A binder for this site on cobalamin adenosyltransferase from Pseudomonadota has to satisfy several kinds of chemistry within a small area. The target presents a strand running from V106 to F110, with backbone groups that need hydrogen-bond partners, beside a helix bearing the nonpolar I136 and M140. Charged residues, including R109, D111, E137, E143 and R144, lie close by, so covering the greasy surface risks stripping water from a charge without compensating it.

The target sequence is: MSIYVTQHIIDWRAASEAVRGAMQTAERIGIRINVAIVDASGNLVAFLRAPGAFLHSIEIAIDKAYCAAGFSMPTAHLAQVLESQPPAVKACLQLRPRLVTIGGGVPIRFDGSLIGAIGVSGASEEDDIQCATAGIEAMMQLERGA

The starting design, a 63-residue minibinder, is: DNIIRYIDPETGIYVLFSRKTKRYASNGGEEVLKAFRAALKDPSKVDAPTREAMEYVLREAAK

Here is the predicted structure of the unmutated complex.
Amino acid sequence: MSIYVTQHIIDWRAASEAVRGAMQTAERIGIRINVAIVDASGNLVAFLRAPGAFLHSIEIAIDKAYCAAGFSMPTAHLAQVLESQPPAVKACLQLRPRLVTIGGGVPIRFDGSLIGAIGVSGASEEDDIQCATAGIEAMMQLERGA
Amino acid sequence: DNIIRYIDPETGIYVLFSRKTKRYASNGGEEVLKAFRAALKDPSKVDAPTREAMEYVLREAAK
């Protein structure tokens, strides 16, 4: 038995490709977004802003990624989880800084391991999630294997 | 051509499986395995490459 655990975190090159892929999808569908990648510990690794994206969505995108990594679930699901809690628990969680329950934060798991998360903000929840998913797909194209 | 994309219709969980490396990305943890087991109850609704990927992932997870 060890007194520590191993954690795999997303590489910056993969994170860079993910933000690029999300941005390219946003351009194709005609929206302006902010997109952030955090590692499995919630540290910011990569960020891109489309000029014209709403200013408040900068920190929202970062916090969506942070929540998705921290709760290990999509932020769209987090809203349902919060509503199912006892009222005292819900009230306490809603007071936490950086808690975002709007869709667009998506955990990045690789072979079951959480390696990071992506957060997208600037448009509808559906479009934000679409861009987040596209970013993950773009980084998977970099995957070379052993 | 290399990436198999699966989206579970009931849960919205998605999986991106690389046929070259046999590795996958997902937005879920153990929910992926449950979704694959459920999908394989009716394998006729899953094309052969996706079915093979699901079976591989489930086999590796059982180790």

Every structure and binding change described here comes from computational prediction, and none has been measured at the bench.

In the starting model, the binder's third strand pairs with the target, Y24 and S26 making backbone hydrogen bonds to the target's D111 and R109. Binder residues I3, Y14, L16 and A25 rest on the target helix, while binder R5 and R23 form salt bridges with target E137 and D111, respectively. Each candidate applies its swaps to the running best, initially this design, and is compared with it.

The first candidate combines R5→A, L16→K and Y24→I, one swap in each binder strand, and is predicted to bind more weakly. The model cannot place it reliably, so only the old contacts offer clues. Alanine cannot keep the salt bridge to target E137, lysine brings a charge to where leucine lay against I136 and M140, and isoleucine replaces the ring of a residue that touched D111. Any of these could be costly.

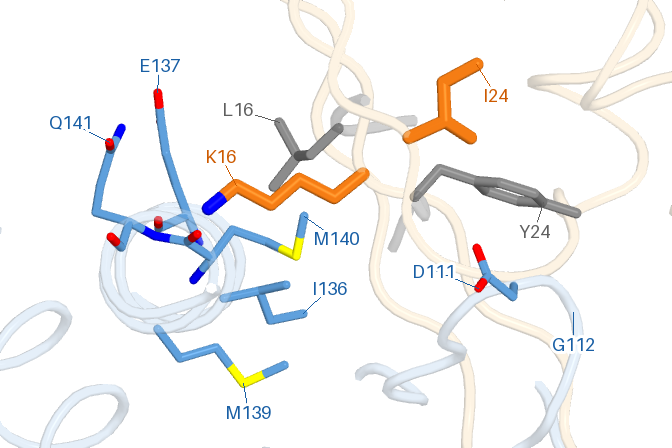
Y24→I and L16→K are laid onto the earlier pose near target D111, I136, E137 and M140, with old side chains gray, new ones orange and target residues blue. These views use one predicted model apiece and draw its polar contacts as dashes; the text follows the consensus of the predictions, so the two can differ.

With Y14→F, R23→I and A25→Y, again all in the binder's strands, predicted affinity decreases. No dependable pose emerges here either. Position 14, beside target T133, loses its hydroxyl, and position 23 loses the charge that paired with D111. A25 sat against target M140, where a tyrosine may be too bulky, although the swaps cannot be judged separately.

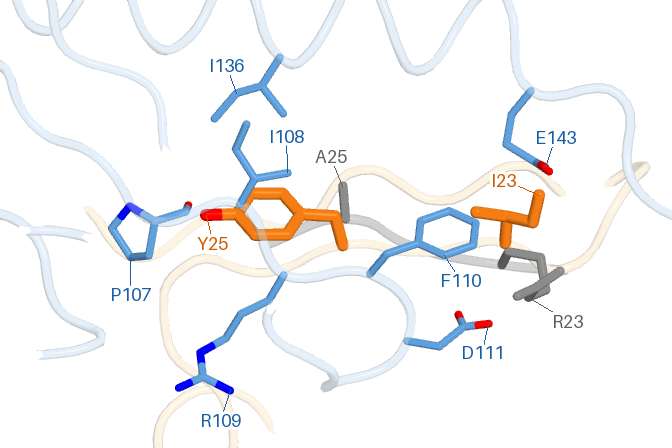
A25→Y and R23→I are laid onto the earlier pose near target R109, F110, D111 and I136.

The next candidate carries R23→I and Y24→F in the third strand, with N27→D in the following loop, and performs about equally in silico. The pose shifts, however. I23 gives up the salt bridge and nestles against target F110, M139 and M140, while D27 leaves P107 and only grazes P74 and I129. The strands now pair in a different register, with binder F24 bonding to target R109 and binder K22 taking over at D111. Similar outcomes can thus conceal different interfaces.

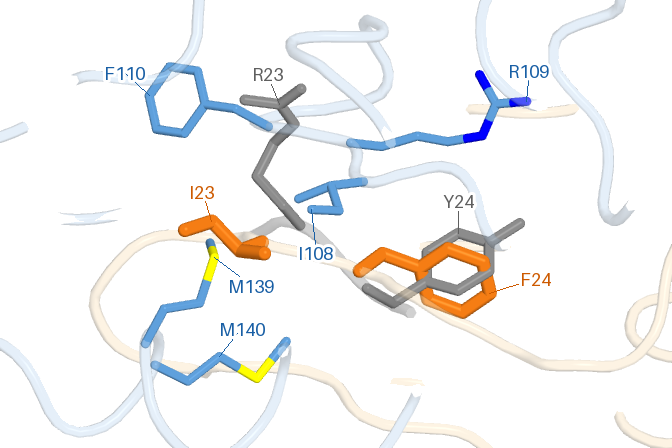
R23→I and Y24→F appear near target R109, F110, M139 and M140, with the old binder laid onto the new pose.

R23→E, a lone charge reversal, leaves predicted affinity essentially unchanged. The glutamate still lies against target F110 and D111, now with like charge near D111, but it finds a salt bridge to R144. That new partner may offset the repulsion, since the target offers both signs of charge here. The starting design remains the running best.

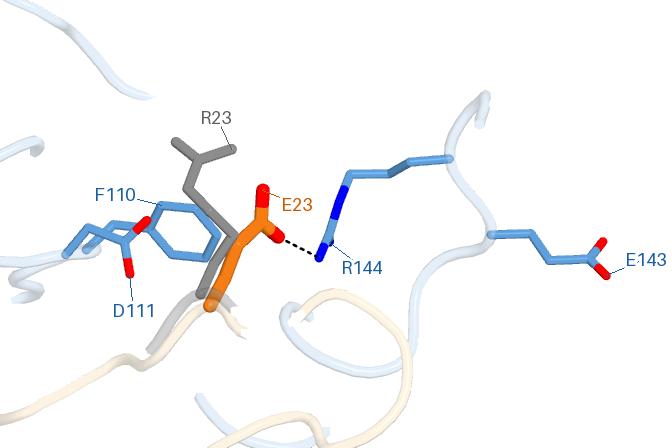
R23→E is shown among target F110, D111, E143 and R144.

L16→F, in the binder's second strand, is predicted to bind far more tightly. Leucine touched target I136, E137 and M140, and phenylalanine keeps these neighbors while extending to T133. Its broad ring probably covers the helix surface more fully, burying nonpolar area without adding a polar group that needs a partner. Because the swap stands alone, the gain belongs to it, and F16 is carried forward.

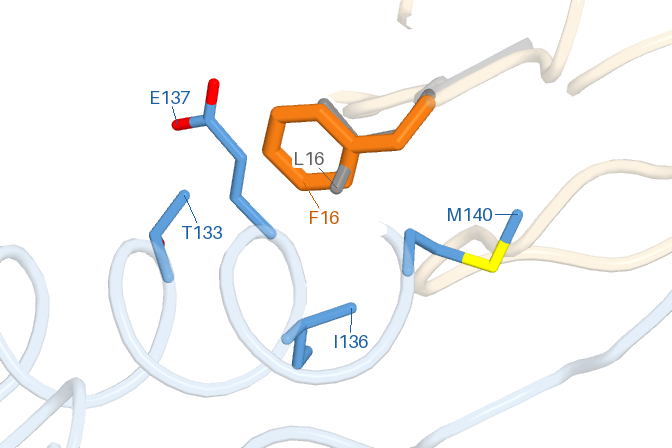
L16→F is shown against target T133, I136, E137 and M140.

Pairing I7→V in the first strand with E10→K in the adjoining loop is predicted to impair binding. Neither position previously held a steady contact. Now V7 meets target T133, K10 brushes E126 and I129, and binder Y14 gains contacts with V106, I136 and the backbone of P107. These additions look favorable and do not explain the loss.

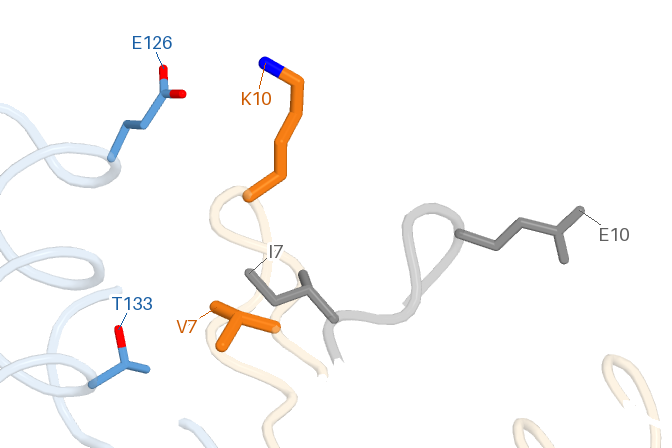
E10→K and I7→V appear near target E126 and T133, with the old binder laid onto the new pose.

A candidate with K34→A and M54→I, in the binder's first and second helices, underperforms in silico. Neither position has a steady target contact before or after. An effect on the binder's own fold is conceivable, but the interface offers no explanation.

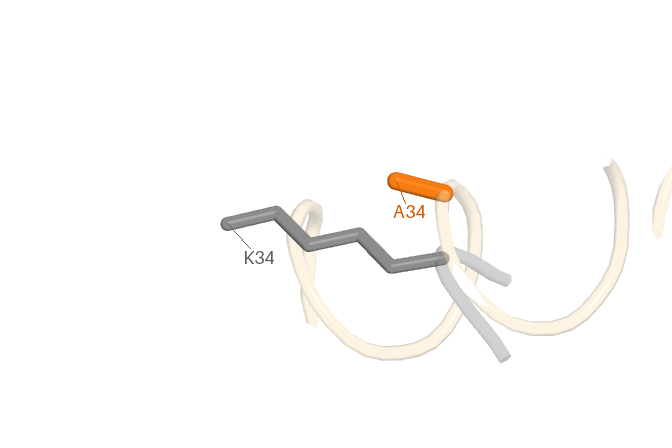
K34→A is shown with the old binder laid onto the new pose and no target residue close enough to draw.

When E10→K is joined by N27→S, both in binder loops, predicted affinity increases. The smaller serine sits against target P74, whereas asparagine lay against V106 in the running best. Binder Y14 now reaches V106 and hydrogen-bonds to the P107 backbone, and I7 meets T133, although I3 and F16 lose touch with M140. K10 only skims target A76, E126 and I129, perhaps benefiting from attraction to E126. Since K10 also appeared in a losing candidate, the credit stays with the pair, and both swaps enter the running best.

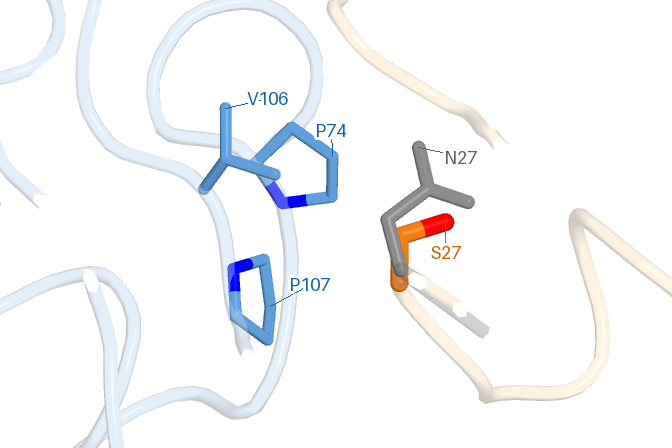
N27→S is shown near target P74, V106 and P107.

I7→V together with S26→M, in the third strand, is predicted to bind more weakly. Valine keeps the contact with target T133, and methionine retains the backbone bond to R109 while also packing against that residue. Elsewhere, binder S27 gains contact with P107, but binder E31 loses its hydrogen bond to target H77. That loss may outweigh the added packing.

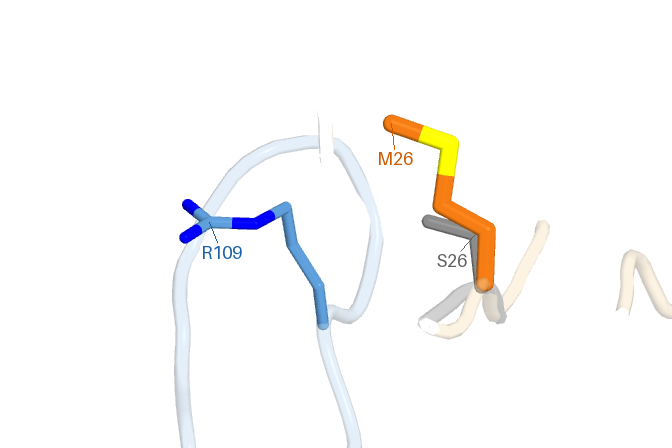
S26→M is shown beside target R109.

D1→S, at the binder's N-terminus, makes no appreciable difference to predicted binding. Neither side chain holds a steady target contact in this comparison, which fits the indifference, and D1 stays.

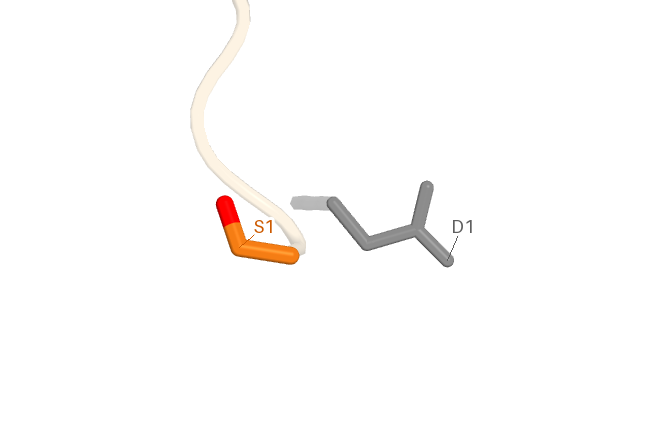
D1→S is shown with no target residue close enough to draw.

Combining Y24→F with E31→S, in the first helix, is predicted to impair binding. Phenylalanine preserves the backbone bonds and packing that tyrosine made with target D111. The visible change is at position 31, where glutamate packed against target H77 and hydrogen-bonded to it, and the shorter serine hardly reaches. This again suggests that the H77 bond is useful, though a cost from losing the tyrosine hydroxyl cannot be excluded.

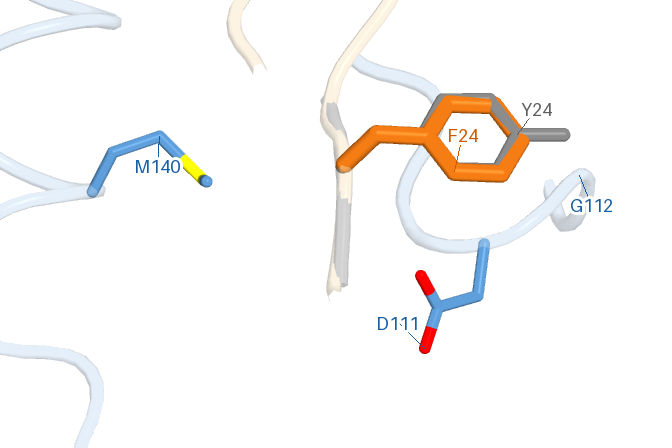
Y24→F is shown near target D111, G112 and M140.

With K10→E and R23→F, predicted affinity decreases sharply. In the running best, R23 forms salt bridges with both D111 and E143 of the target, and phenylalanine keeps only the packing on F110 and D111. Binder A25 also loses M140, and the restored E10 no longer approaches target E126. Both swaps make the binder more negative opposite acidic residues, a plausible cause. Still, earlier candidates tolerated losing R23, so that loss cannot simply take the blame.

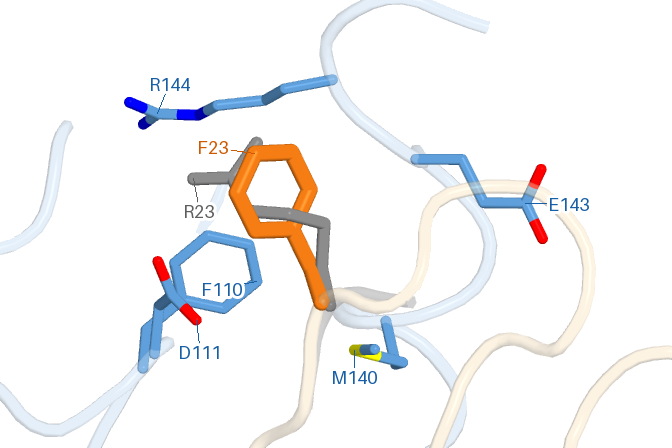
R23→F is shown among target F110, D111, M140, E143 and R144.

Y24→D on its own is predicted to bind far more weakly. Tyrosine lay against target D111 and bonded to it through the backbone, whereas the variant has no reliable pose. Aspartate could make those backbone bonds in principle, but it favors strands poorly and would set a negative charge near D111. Side chains can evidently matter even where the backbone does the bonding.

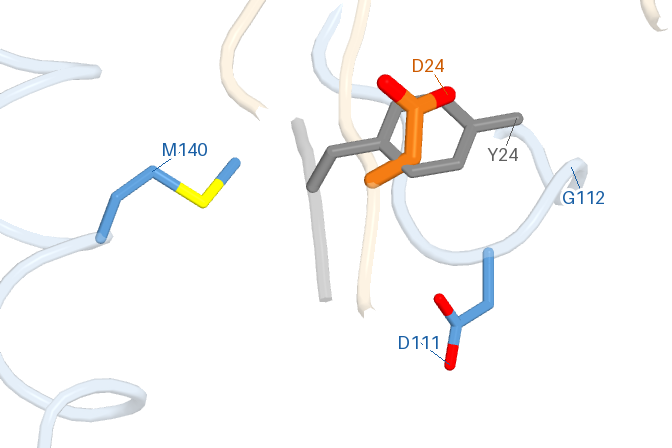
Y24→D is shown near target D111, G112 and M140.

The candidate bearing R5→Q and Y24→K underperforms by a wide margin in silico. It too cannot be placed with confidence. Glutamine cannot reproduce the salt bridge to target E137, and lysine, despite a charge complementary to D111, does not rescue the pair. The swaps are confounded, but so far only aromatic residues at position 24 have accompanied a credible pose.

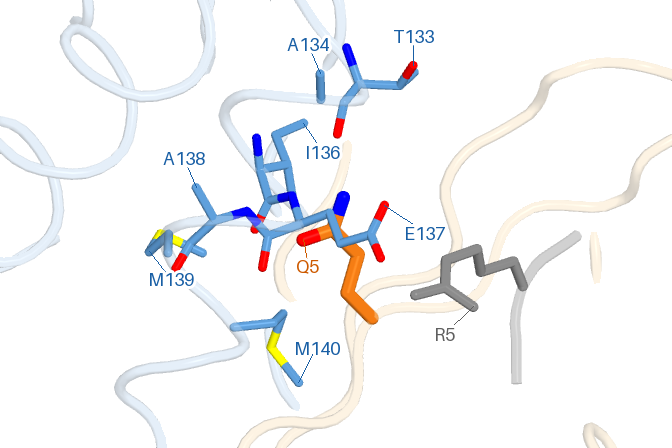
R5→Q is laid onto the earlier pose near target T133, I136, E137 and M140.

Tested alone, I7→V has no clear effect on predicted affinity. Both branched side chains touch target T133, so isoleucine's extra carbon seems dispensable. This suggests that the earlier loss with S26→M, on the same running best, involved the methionine or the combination. I7 is retained.

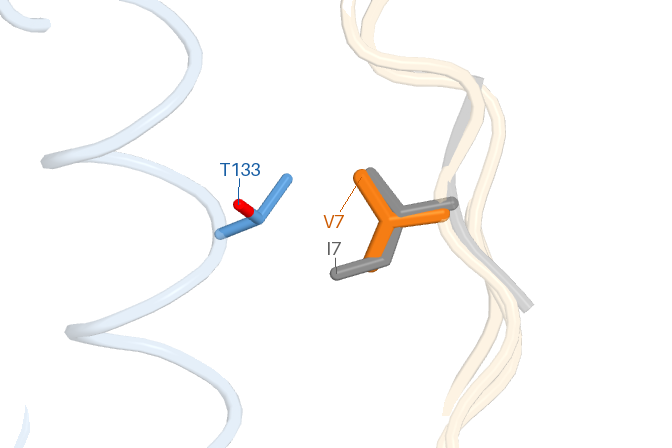
I7→V is shown beside target T133.

A candidate with V15→L in the second strand, S26→M and S27→A is predicted to improve binding. Position 15 has no steady target contact with either side chain. M26 again adds packing on target R109 to its backbone bond, A27 stays against P74, and binder G28 gains a backbone hydrogen bond to R109. This time E31 keeps its bond to H77. Alanine may suit the nonpolar proline ring and help the loop settle, but no swap is isolated, and methionine's value appears to depend on context. All three are carried forward.

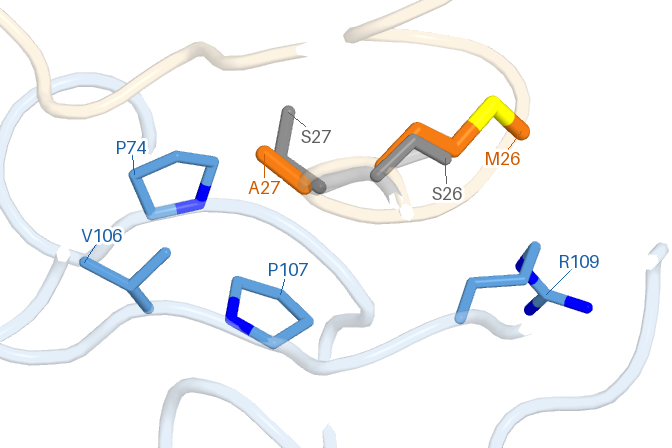
S27→A and S26→M are shown near target P74, V106, P107 and R109.

R5→V, M26→V and V32→E together are predicted to impair binding severely. No trustworthy pose remains. The valines remove the charge that paired with target E137 and shorten the side chain that lay along R109, while glutamate puts a charge in the binder's first helix where valine lightly touched P74. Every candidate lacking R5 has lost its pose, though always with other swaps present.

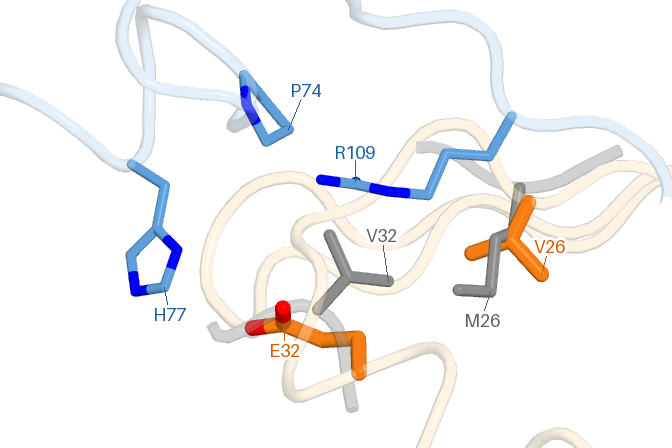
M26→V and V32→E are shown near target P74, H77 and R109.

The best design overall is therefore the candidate that introduced V15→L, S26→M and S27→A: DNIIRYIDPKTGIYLFFSRKTKRYAMAGGEEVLKAFRAALKDPSKVDAPTREAMEYVLREAAK

It differs from the start by E10→K, V15→L, L16→F, S26→M and N27→A, and is predicted to bind far more tightly, with a confidently modelled interface.

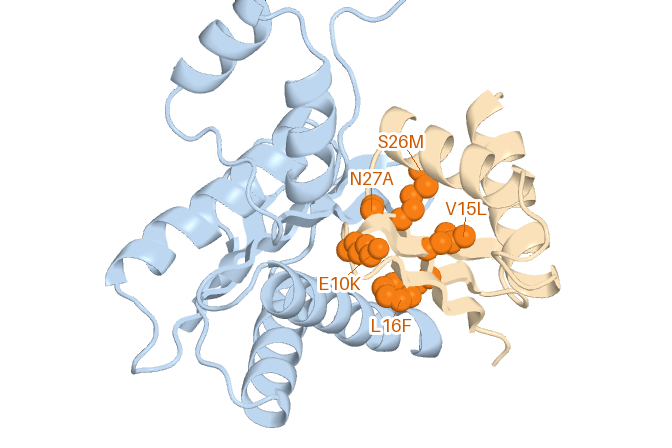
The whole final complex shows the target in pale blue and the binder in pale orange, with side chains that differ from the start as orange spheres.

For this target, the predictions favor a binder strand paired with R109 and D111 through positions 24 and 26, with an aromatic residue at 24. The clearest side-chain gain is phenylalanine at binder position 16, over target I136 and E137. Nearby, the best model has Y14 bridging the target's strand and helix, isoleucine at 7 against T133, where valine also serves, and a small A25 against M140. Methionine at 26 and a small residue at 27, beside target P74, are favored in combination.

On less isolated evidence, the predictions also favor binder R5 opposite target E137, E31 opposite H77, and positive charge at 10 and 23 near the target's acids, although 23 tolerated substitution in the starting design. They disfavor aspartate at 24 most directly, and more tentatively other nonaromatic residues there, a charge at 16 or 32, and bulk at 25.